# Nanobody mutations against an Asgard CRM domain-containing protein

Target, a CRM domain-containing protein from the Asgard group: MSKKLKKRLEKQLAQKWHEKADVNIGKKGISAGVVGEIDRRLEEQALIKIKFLQNFLTEDFSQAIQQLVKKTNSQLVEKRGKTVILYRAKQQQERAKSF

Starting binder, a 116-residue nanobody: EVKLVESGGGLVQPGGSLRLSCAASGSLSIFIAVGWYRQTPGKQRDLVADIILTGSIKYGDSVKGRFTISRDNTKNTVYLQMNSLKPEDTAVYYCYGVNVRGVTYWGQGTQVTVSS

Predicted complex (target, then binder):
């Protein structure tokens, strides 16, 4: 990866880290409702920030992230403590190109 | 492992147009950056265009206004529409993708020759 490309990626991620989390995951865990909300936000903005609250109980946080990524068909970009940034490319089609 | 395969290169007269395609053998959505570089003999590779993360696009200065990059994740394909081609655009054009781990994938390249 080129140095210029790395800087551009880091700038966008830094902006995302300064924003409030898009979704919080608490006591109810990785429920169908939480997965549905994450799915909708990923379709809207591709890059989202998710915070696991202190009342989220797990014995293996890395496994919880893997479960979340699989259920949302997304990718983990970065993790800081109990906060993660997920990425899923939007479905870019001929409709978007016809603008 | 995902492979990238370019197509659409060829010989074209100055002022003509070409559309390059880059097909991914798997999901294009694994990439946080996709784009095109070009290389002429004896020179370093130059950025032509890329798309990063949420859709931010960058063009090389010499192609701005003439080239258009796009991606279609449902077809696992990146496109480069090249208009108003000049002899200076003669090069091997390489597709590339960068995954979430920062690993860069390159295609084999497709020759574009602009000659009167």
């Amino acid at each position: 990866m080129s140095k210029k490309l790395k800087k551009r990626l880091e700038k966008q991620l830094a902006q995302k880290w300064h924003e409030k989390a898009d979704v919080n995951i608490g006591k109810k865990g990785i429920s169908a409702g939480v997965v549905g909300e994450i799915d909708r936000r990923l379709e809207e903005q591709a890059l989202i920030k998710i915070k696991f609250l202190q009342n989220f109980l797990t014995e293996d946080f890395s496994q919880a992230i893997q479960q979340l990524v699989k259920k949302t068909n997304s990718q983990l970009v970065e993790k800081r403590g109990k906060t993660v940034i997920l990425y899923r490319a939007k479905q870019q089609q001929e409709r978007a190109k016809s603008f | 492992e995902v492979k990238l395969v370019e197509s659409g290169g060829g010989l074209v007269q100055p002022g003509g147009s070409l559309r390059l395609s880059c097909a991914a053998s798997g999901s294009l959505s694994i990439f946080i950056a996709v784009g095109w570089y070009r290389q002429t003999p004896g020179k370093q590779r130059d950025l032509v265009a890329d798309i990063i993360l949420t859709g931010s696009i960058k063009y090389g200065d010499s192609v701005k206004g003439r080239f258009t990059i796009s991606r279609d994740n449902t077809k696992n394909t990146v496109y480069l529409q090249m208009n108003s081609l000049k002899p200076e655009d003669t090069a091997v054009y390489y597709c590339y993708g960068v995954n979430v781990r920062g690993v860069t994938y390159w295609g084999q390249g497709t020759q574009v020759t602009v000659s009167s």

The site combined helical target residues (Leu5, Arg8, Leu9, Gln12) with strand residues (Leu47, Gln75, Tyr87) and nearby loops. The binder's CDR1 lay against Gln75 and Tyr87, its CDR2 against the helical face, and its CDR3 near Met1, Leu5 and Gln75. Numbering is sequential along each chain, with no antibody scheme applied.

All structures and binding effects were computed, not measured. Each candidate carried mutations in the template, the best binder so far, and replaced it only where stated.

## Candidate 1

The p.Leu53Trp/p.Val100Thr variant was predicted to reduce binding. In CDR2, Trp53 reached beyond leucine's contacts to target Leu13, Leu47 and Val77, while Thr100 in CDR3 hydrogen-bonded to target Gln75. These added contacts did not explain the decline.

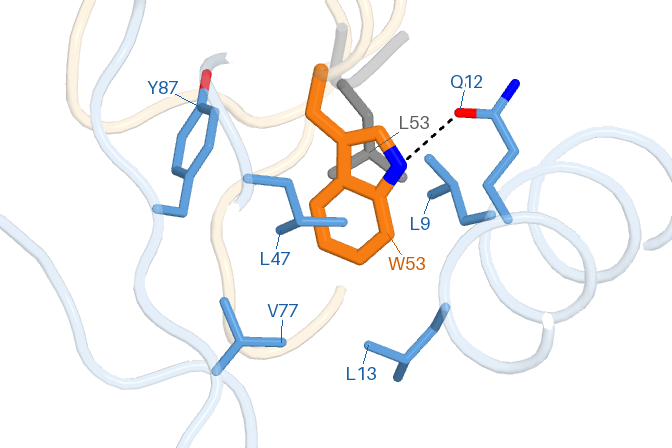
Position 53 in p.Leu53Trp, with the old side chain gray, the new one orange, and target residues including Leu9, Leu47 and Tyr87 blue. In every panel, a dashed line is a polar contact in that particular model; the text counts only contacts that most of the models share.

## Candidate 2

With p.Leu53Phe/p.Lys58Asn, predicted affinity rose, and this became the template. Phe53 kept leucine's contacts with target Leu9, Gln12 and Tyr87 and added Leu47. Also in CDR2, Asn58 only grazed target Lys4 and Arg8, where lysine had rested against Arg8. Fuller hydrophobic packing, less charge repulsion or both may have helped.

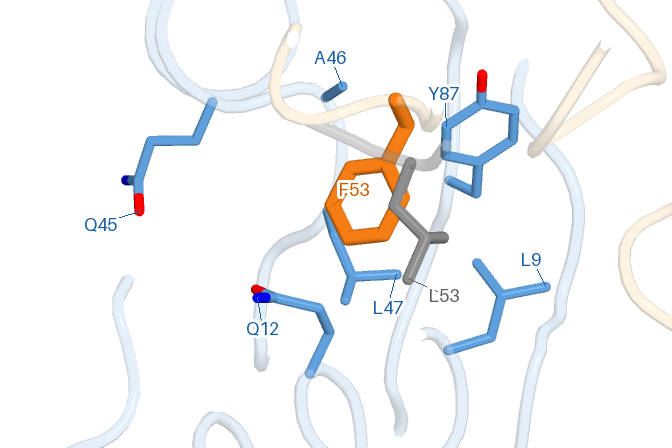
p.Leu53Phe beside target Leu9, Gln12, Leu47 and Tyr87.

## Candidate 3

For p.Val98Ile/p.Val100Thr, modelled binding was weaker than the template's. In CDR3, Ile98 added target Leu5 to its Met1 contact. Thr100 stayed on target Val77 and Tyr87 but left Gln75, and its hydroxyl may have suited these largely nonpolar neighbors less than valine's methyl.

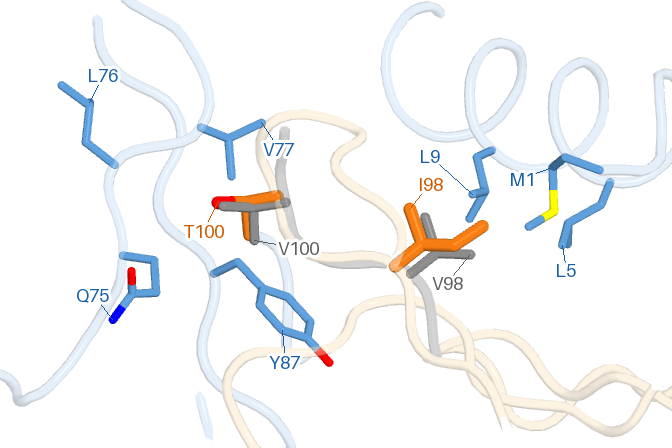
p.Val98Ile/p.Val100Thr with target Met1, Leu5, Gln75, Val77 and Tyr87.

## Candidate 4

With p.Ile32Thr/p.Gly55Lys, predicted binding came out far weaker. Ile32 in CDR1 had bridged target Leu9 and Tyr87, whereas the smaller, polar threonine held only Tyr87. Lys55 in CDR2 merely brushed target Gln45. Lost hydrophobic cover was a plausible cause, as was replacing a flexible glycine.

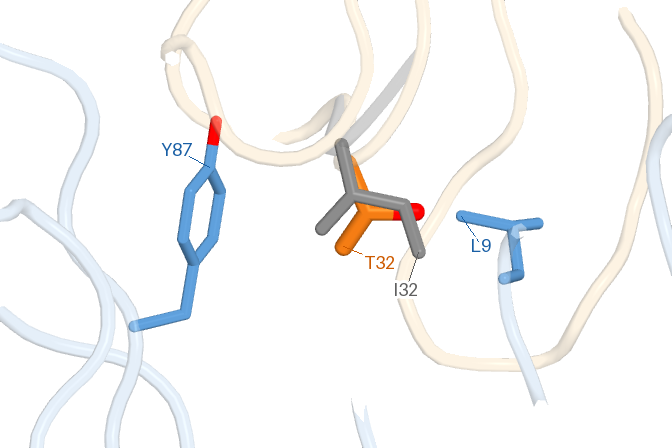
p.Ile32Thr beside target Leu9 and Tyr87.

## Candidate 5

The p.Ser29Asn/p.Thr54Ser/p.Ser56Arg variant sharply reduced computed binding. Asn29 in CDR1 settled on target Ala89, while Ser54 in CDR2 largely withdrew from target Gln12. Arg56 lost serine's hydrogen bonds to target Arg8 and put a like charge nearby, a likely contributor.

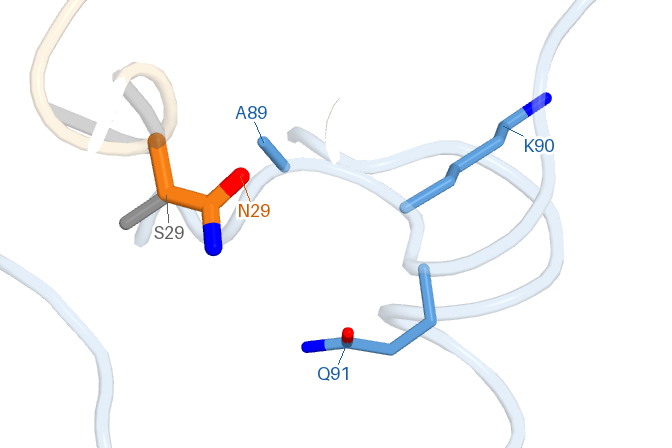
p.Ser29Asn near target Ala89, Lys90 and Gln91.

## Candidate 6

With p.Asn58Tyr/p.Tyr96Leu, predicted affinity stayed about where it was. Tyr58 lay against target Lys4 and hydrogen-bonded to it, but Leu96 in CDR3 gave up most of tyrosine's contact with target Leu5. The effects may have cancelled, or both may have been small.

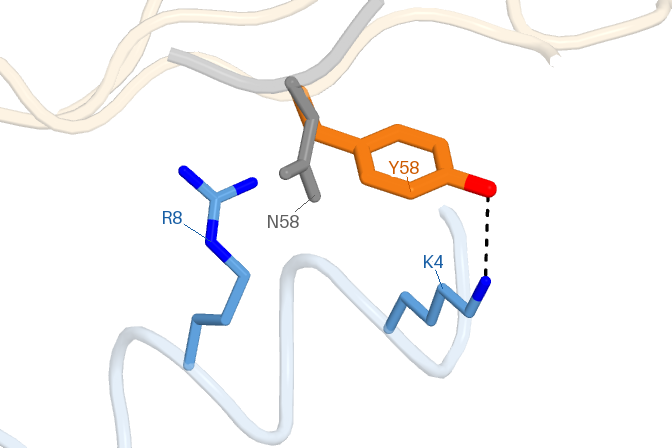
p.Asn58Tyr beside target Lys4 and Arg8.

## Candidate 7

For p.Phe53Arg/p.Ile57Val, modelled binding was much weaker than the template's. The binder adopted a different pose, with Arg53 scarcely reaching target Leu9 and Val57 in CDR2 off target Ala96. A charged side chain was probably a poor fit for the hydrophobic patch that phenylalanine had covered.

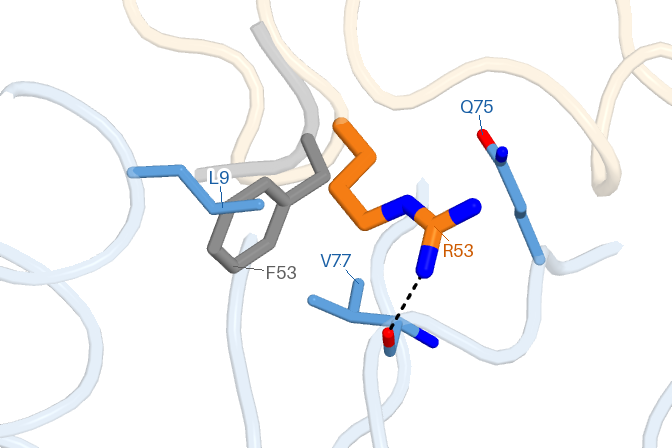
p.Phe53Arg near target Leu9, Gln75 and Val77, with the old binder overlaid on the new pose.

## Candidate 8

With p.Ala33Ser/p.Ile52Val, predicted binding came out weaker. Ala33 in CDR1 and Ile52 in CDR2 had rested on target Leu5 and Leu9, respectively. The binder now docked differently, with Ser33 faintly touching target Gln75 and Val52 on target Val77. Added polarity or lost bulk may have loosened its hold on the leucines.

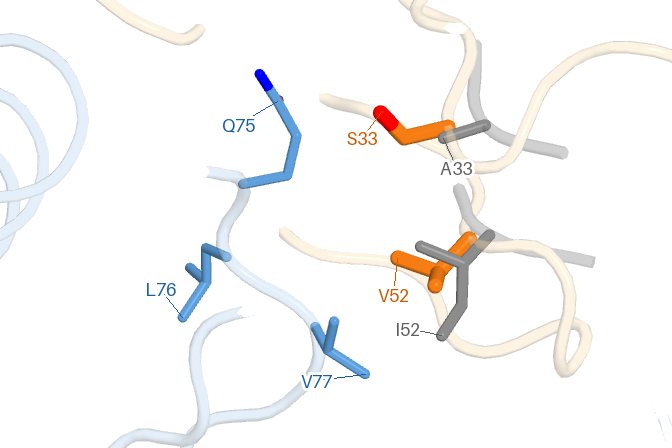
p.Ala33Ser/p.Ile52Val near target Gln75, Leu76 and Val77, with the old binder overlaid on the new pose.

## Candidate 9

The p.Ile57Val/p.Arg101Ser/p.Gly102Phe variant improved predicted binding and became the template. In CDR3, Gly102 had only skimmed target Met1, whereas phenylalanine lay across Met1, Lys6, Leu9 and Glu10. Val57 kept target Ala96, and neither residue at 101 made lasting contact. The ring's new packing was the likeliest source of the gain, though it was not tested alone.

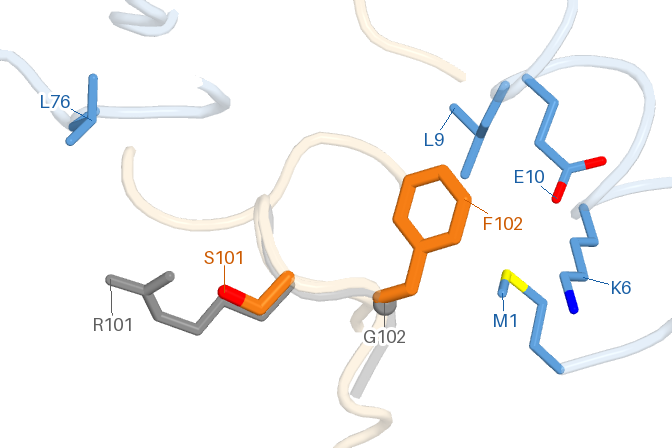
p.Arg101Ser/p.Gly102Phe with target Met1, Lys6, Leu9 and Glu10.

## Candidate 10

With p.Ile30Val/p.Phe31Ile/p.Phe53Met, computed affinity fell steeply. In CDR1, Val30 lost the backbone hydrogen bond to target Gln75, while Ile31 kept the one to target Tyr87. Met53 traded target Gln12 for Leu13, and binder Val100 and Phe102 also shed contacts. Removing two aromatic rings may have loosened the fit across the loops.

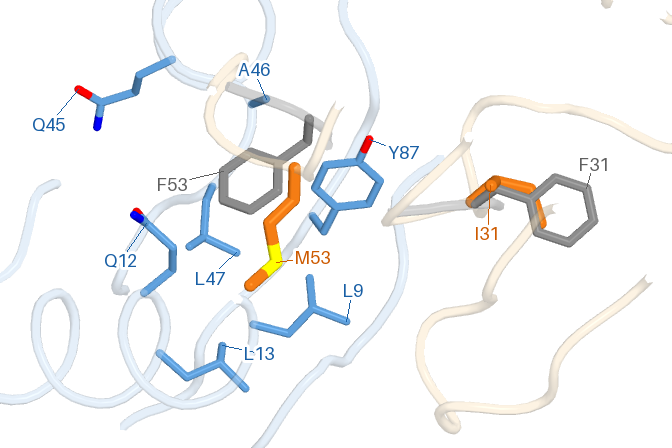
p.Phe31Ile/p.Phe53Met with target Leu9, Gln12, Leu13, Leu47 and Tyr87.

## Candidate 11

For p.Val57Ile/p.Val100Thr/p.Phe102Gly, predicted binding was far weaker than the template's. Ile57 still met target Ala96, and Thr100 kept valine's contacts while adding a hydrogen bond to target Gln75. Gly102 retained only a faint touch on target Met1, making the missing ring the leading suspect.

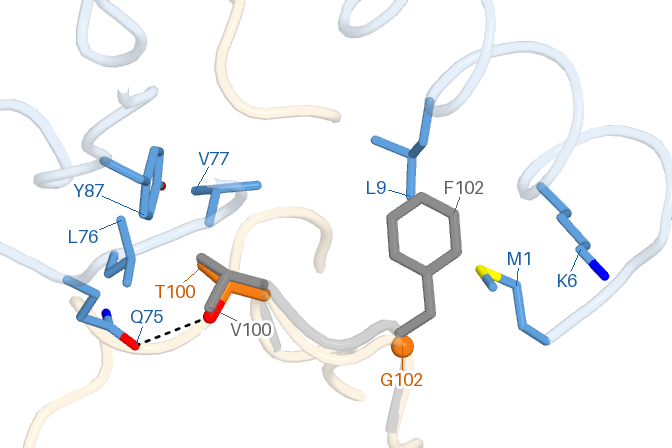
p.Val100Thr/p.Phe102Gly with target Met1, Lys6, Leu9, Gln75 and Tyr87.

## Candidate 12

With p.Ile51Gly/p.Phe102Tyr, modelled binding came out weaker. Tyr102 met the same target residues as phenylalanine. Ile51 in CDR2 had little direct contact, yet binder framework residues Ser70, Arg71 and Thr74 now lost target Arg95, Glu94 and Gln91. Glycine may have removed internal support, although a cost from tyrosine's hydroxyl was not excluded.

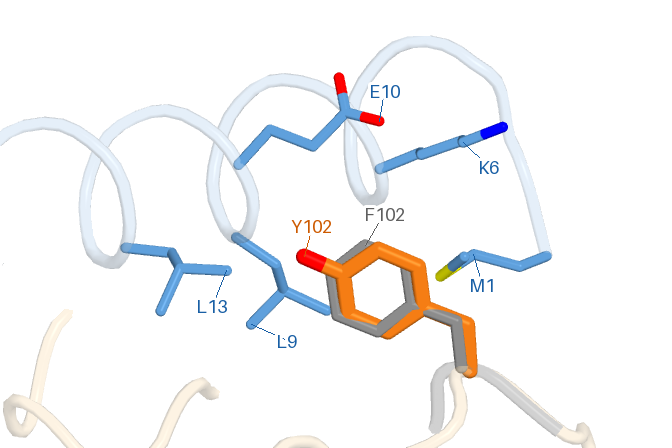
p.Phe102Tyr beside target Met1, Lys6, Leu9 and Glu10.

## Candidate 13

The p.Val100Thr/p.Phe102Gly/p.Thr104Ser variant reduced predicted binding. Thr100 hydrogen-bonded to target Gln75, and Ser104 in CDR3 to the backbone of target Met1, which threonine had only grazed. These bonds apparently could not make up for losing the ring at 102.

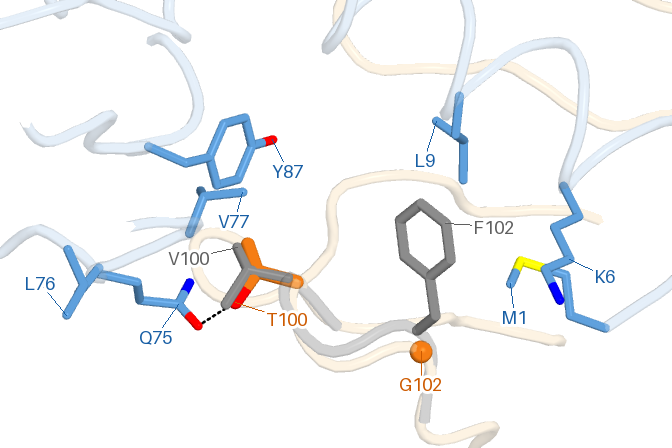
p.Val100Thr/p.Phe102Gly near target Met1, Leu9, Gln75 and Val77.

## Candidate 14

With p.Phe31Trp/p.Ala33Pro, predicted affinity fell sharply, and the binder could not be placed reliably. Phe31 had bonded through its backbone to target Tyr87, and Ala33 had nestled against target Leu5 and Leu9. The bulkier ring or proline's rigid backbone might have distorted CDR1.

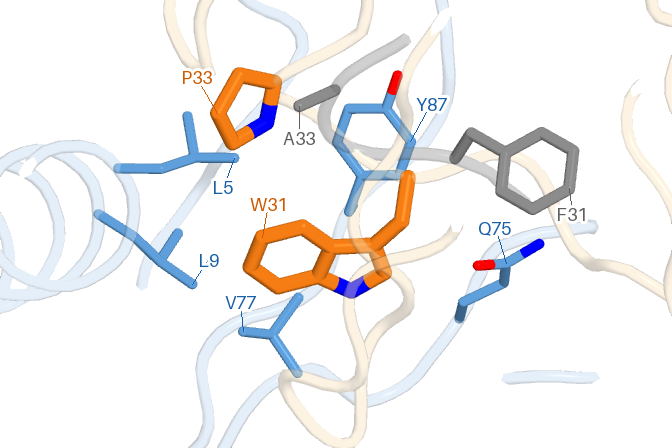
p.Phe31Trp/p.Ala33Pro with target Leu5, Leu9, Gln75 and Tyr87.

## Candidate 15

For p.Thr54Ser/p.Gly55Ser, computed binding was on par with the template's. Ser54 left target Gln12 to hydrogen-bond with Tyr87 and touch Lys90, while Ser55 found no stable partner. Binder Ser56 lost its backbone bond to target Arg8, but Ile52 gained contact there. Small polar residues seemed tolerated in this part of CDR2.

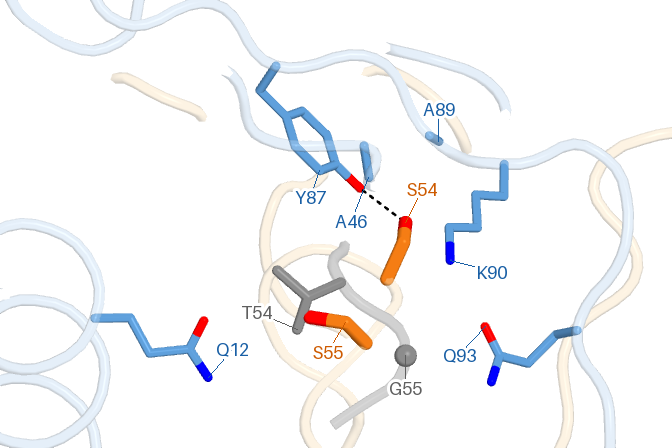
p.Thr54Ser/p.Gly55Ser near target Gln12, Tyr87 and Lys90, with the old binder overlaid on the new pose.

## Candidate 16

With p.Asp50Ser/p.Ile52Pro, predicted binding came out much weaker. CDR2 lost both Asp50's salt bridge to target Arg8 and Ile52's contact with target Leu9. In a different pose, Ser50 hydrogen-bonded to target Gln75 instead. The missing charge, the proline or both could have been responsible.

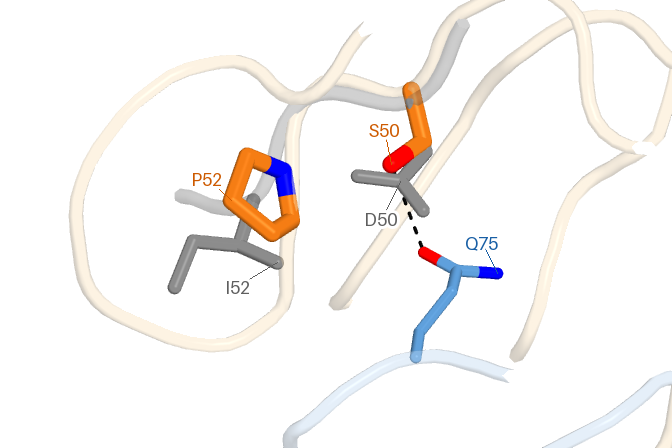
p.Asp50Ser/p.Ile52Pro near target Gln75, with the old binder overlaid on the new pose.

## Candidate 17

The p.Phe31Lys/p.Thr54Leu/p.Phe102Leu variant greatly reduced predicted binding and left the pose uncertain. It altered residues that had met target Tyr87, Gln12 and the surface around Met1. Losing two aromatic rings may have mattered, but no dependable contacts were available to show it.

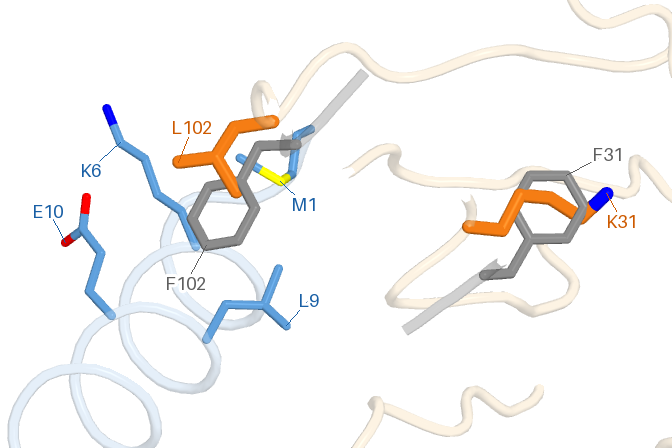
p.Phe31Lys/p.Phe102Leu with target Met1, Lys6, Leu9 and Glu10.

## Candidate 18

With p.Thr54Val/p.Val57Asp, modelled affinity fell steeply. The binder shifted, with Val54 on target Ala46 rather than Gln12, and Asp57 losing valine's contact with target Ala96. A carboxylate probably suited that nonpolar contact poorly, though losing the hydroxyl at 54 may also have counted.

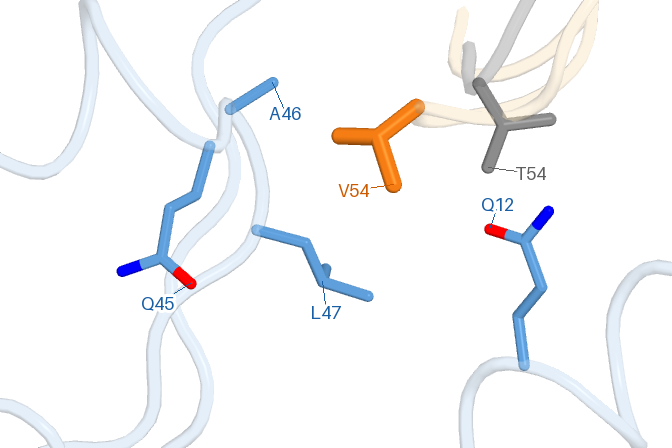
p.Thr54Val near target Gln12, Gln45, Ala46 and Leu47.

## The resulting design

Candidate 9 was the best overall, carrying p.Leu53Phe/p.Ile57Val/p.Lys58Asn/p.Arg101Ser/p.Gly102Phe. It was predicted to bind far better than the starting nanobody, with a confidently modelled interface.

Its sequence: EVKLVESGGGLVQPGGSLRLSCAASGSLSIFIAVGWYRQTPGKQRDLVADIIFTGSVNYGDSVKGRFTISRDNTKNTVYLQMNSLKPEDTAVYYCYGVNVSFVTYWGQGTQVTVSS

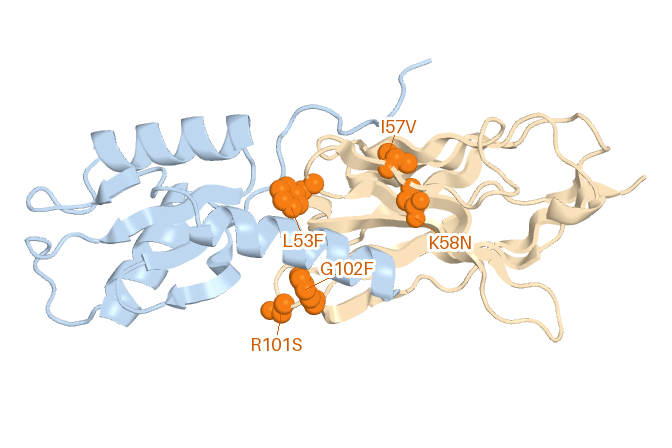
The whole complex, with the target pale blue, the binder pale orange and the side chains that differ from the start as orange spheres.

## What the predictions favored

The predictions favored hydrophobic cover around target Leu9, supplied by binder Ile32, Ala33, Ile52, Phe53 and Phe102. Phenylalanine at 53 also reached target Leu47 and Tyr87, and at 102 it extended the interface over target Met1, Lys6 and Glu10. Valine suited position 100, against target Val77 and Tyr87: every candidate with threonine there fared worse, even with an extra hydrogen bond.

Around this core, target Arg8 was met by acidic binder Asp50 and small, polar Ser56, with a neutral residue nearby at 58. The backbones of binder residues 30 and 31 bonded to target Gln75 and Tyr87, while binder Val57 and framework residues 70–74 held the target's C-terminal loop. Serines were tolerated together at 54 and 55.

Disfavored designs had arginine at 53 or 56, aspartate at 57, proline at 33 or 52, glycine at 51, smaller or more polar residues at 32, 33 or 52, or replacements for Phe31 or Phe102. Because mutations always came in groups, each of these preferences remained an inference.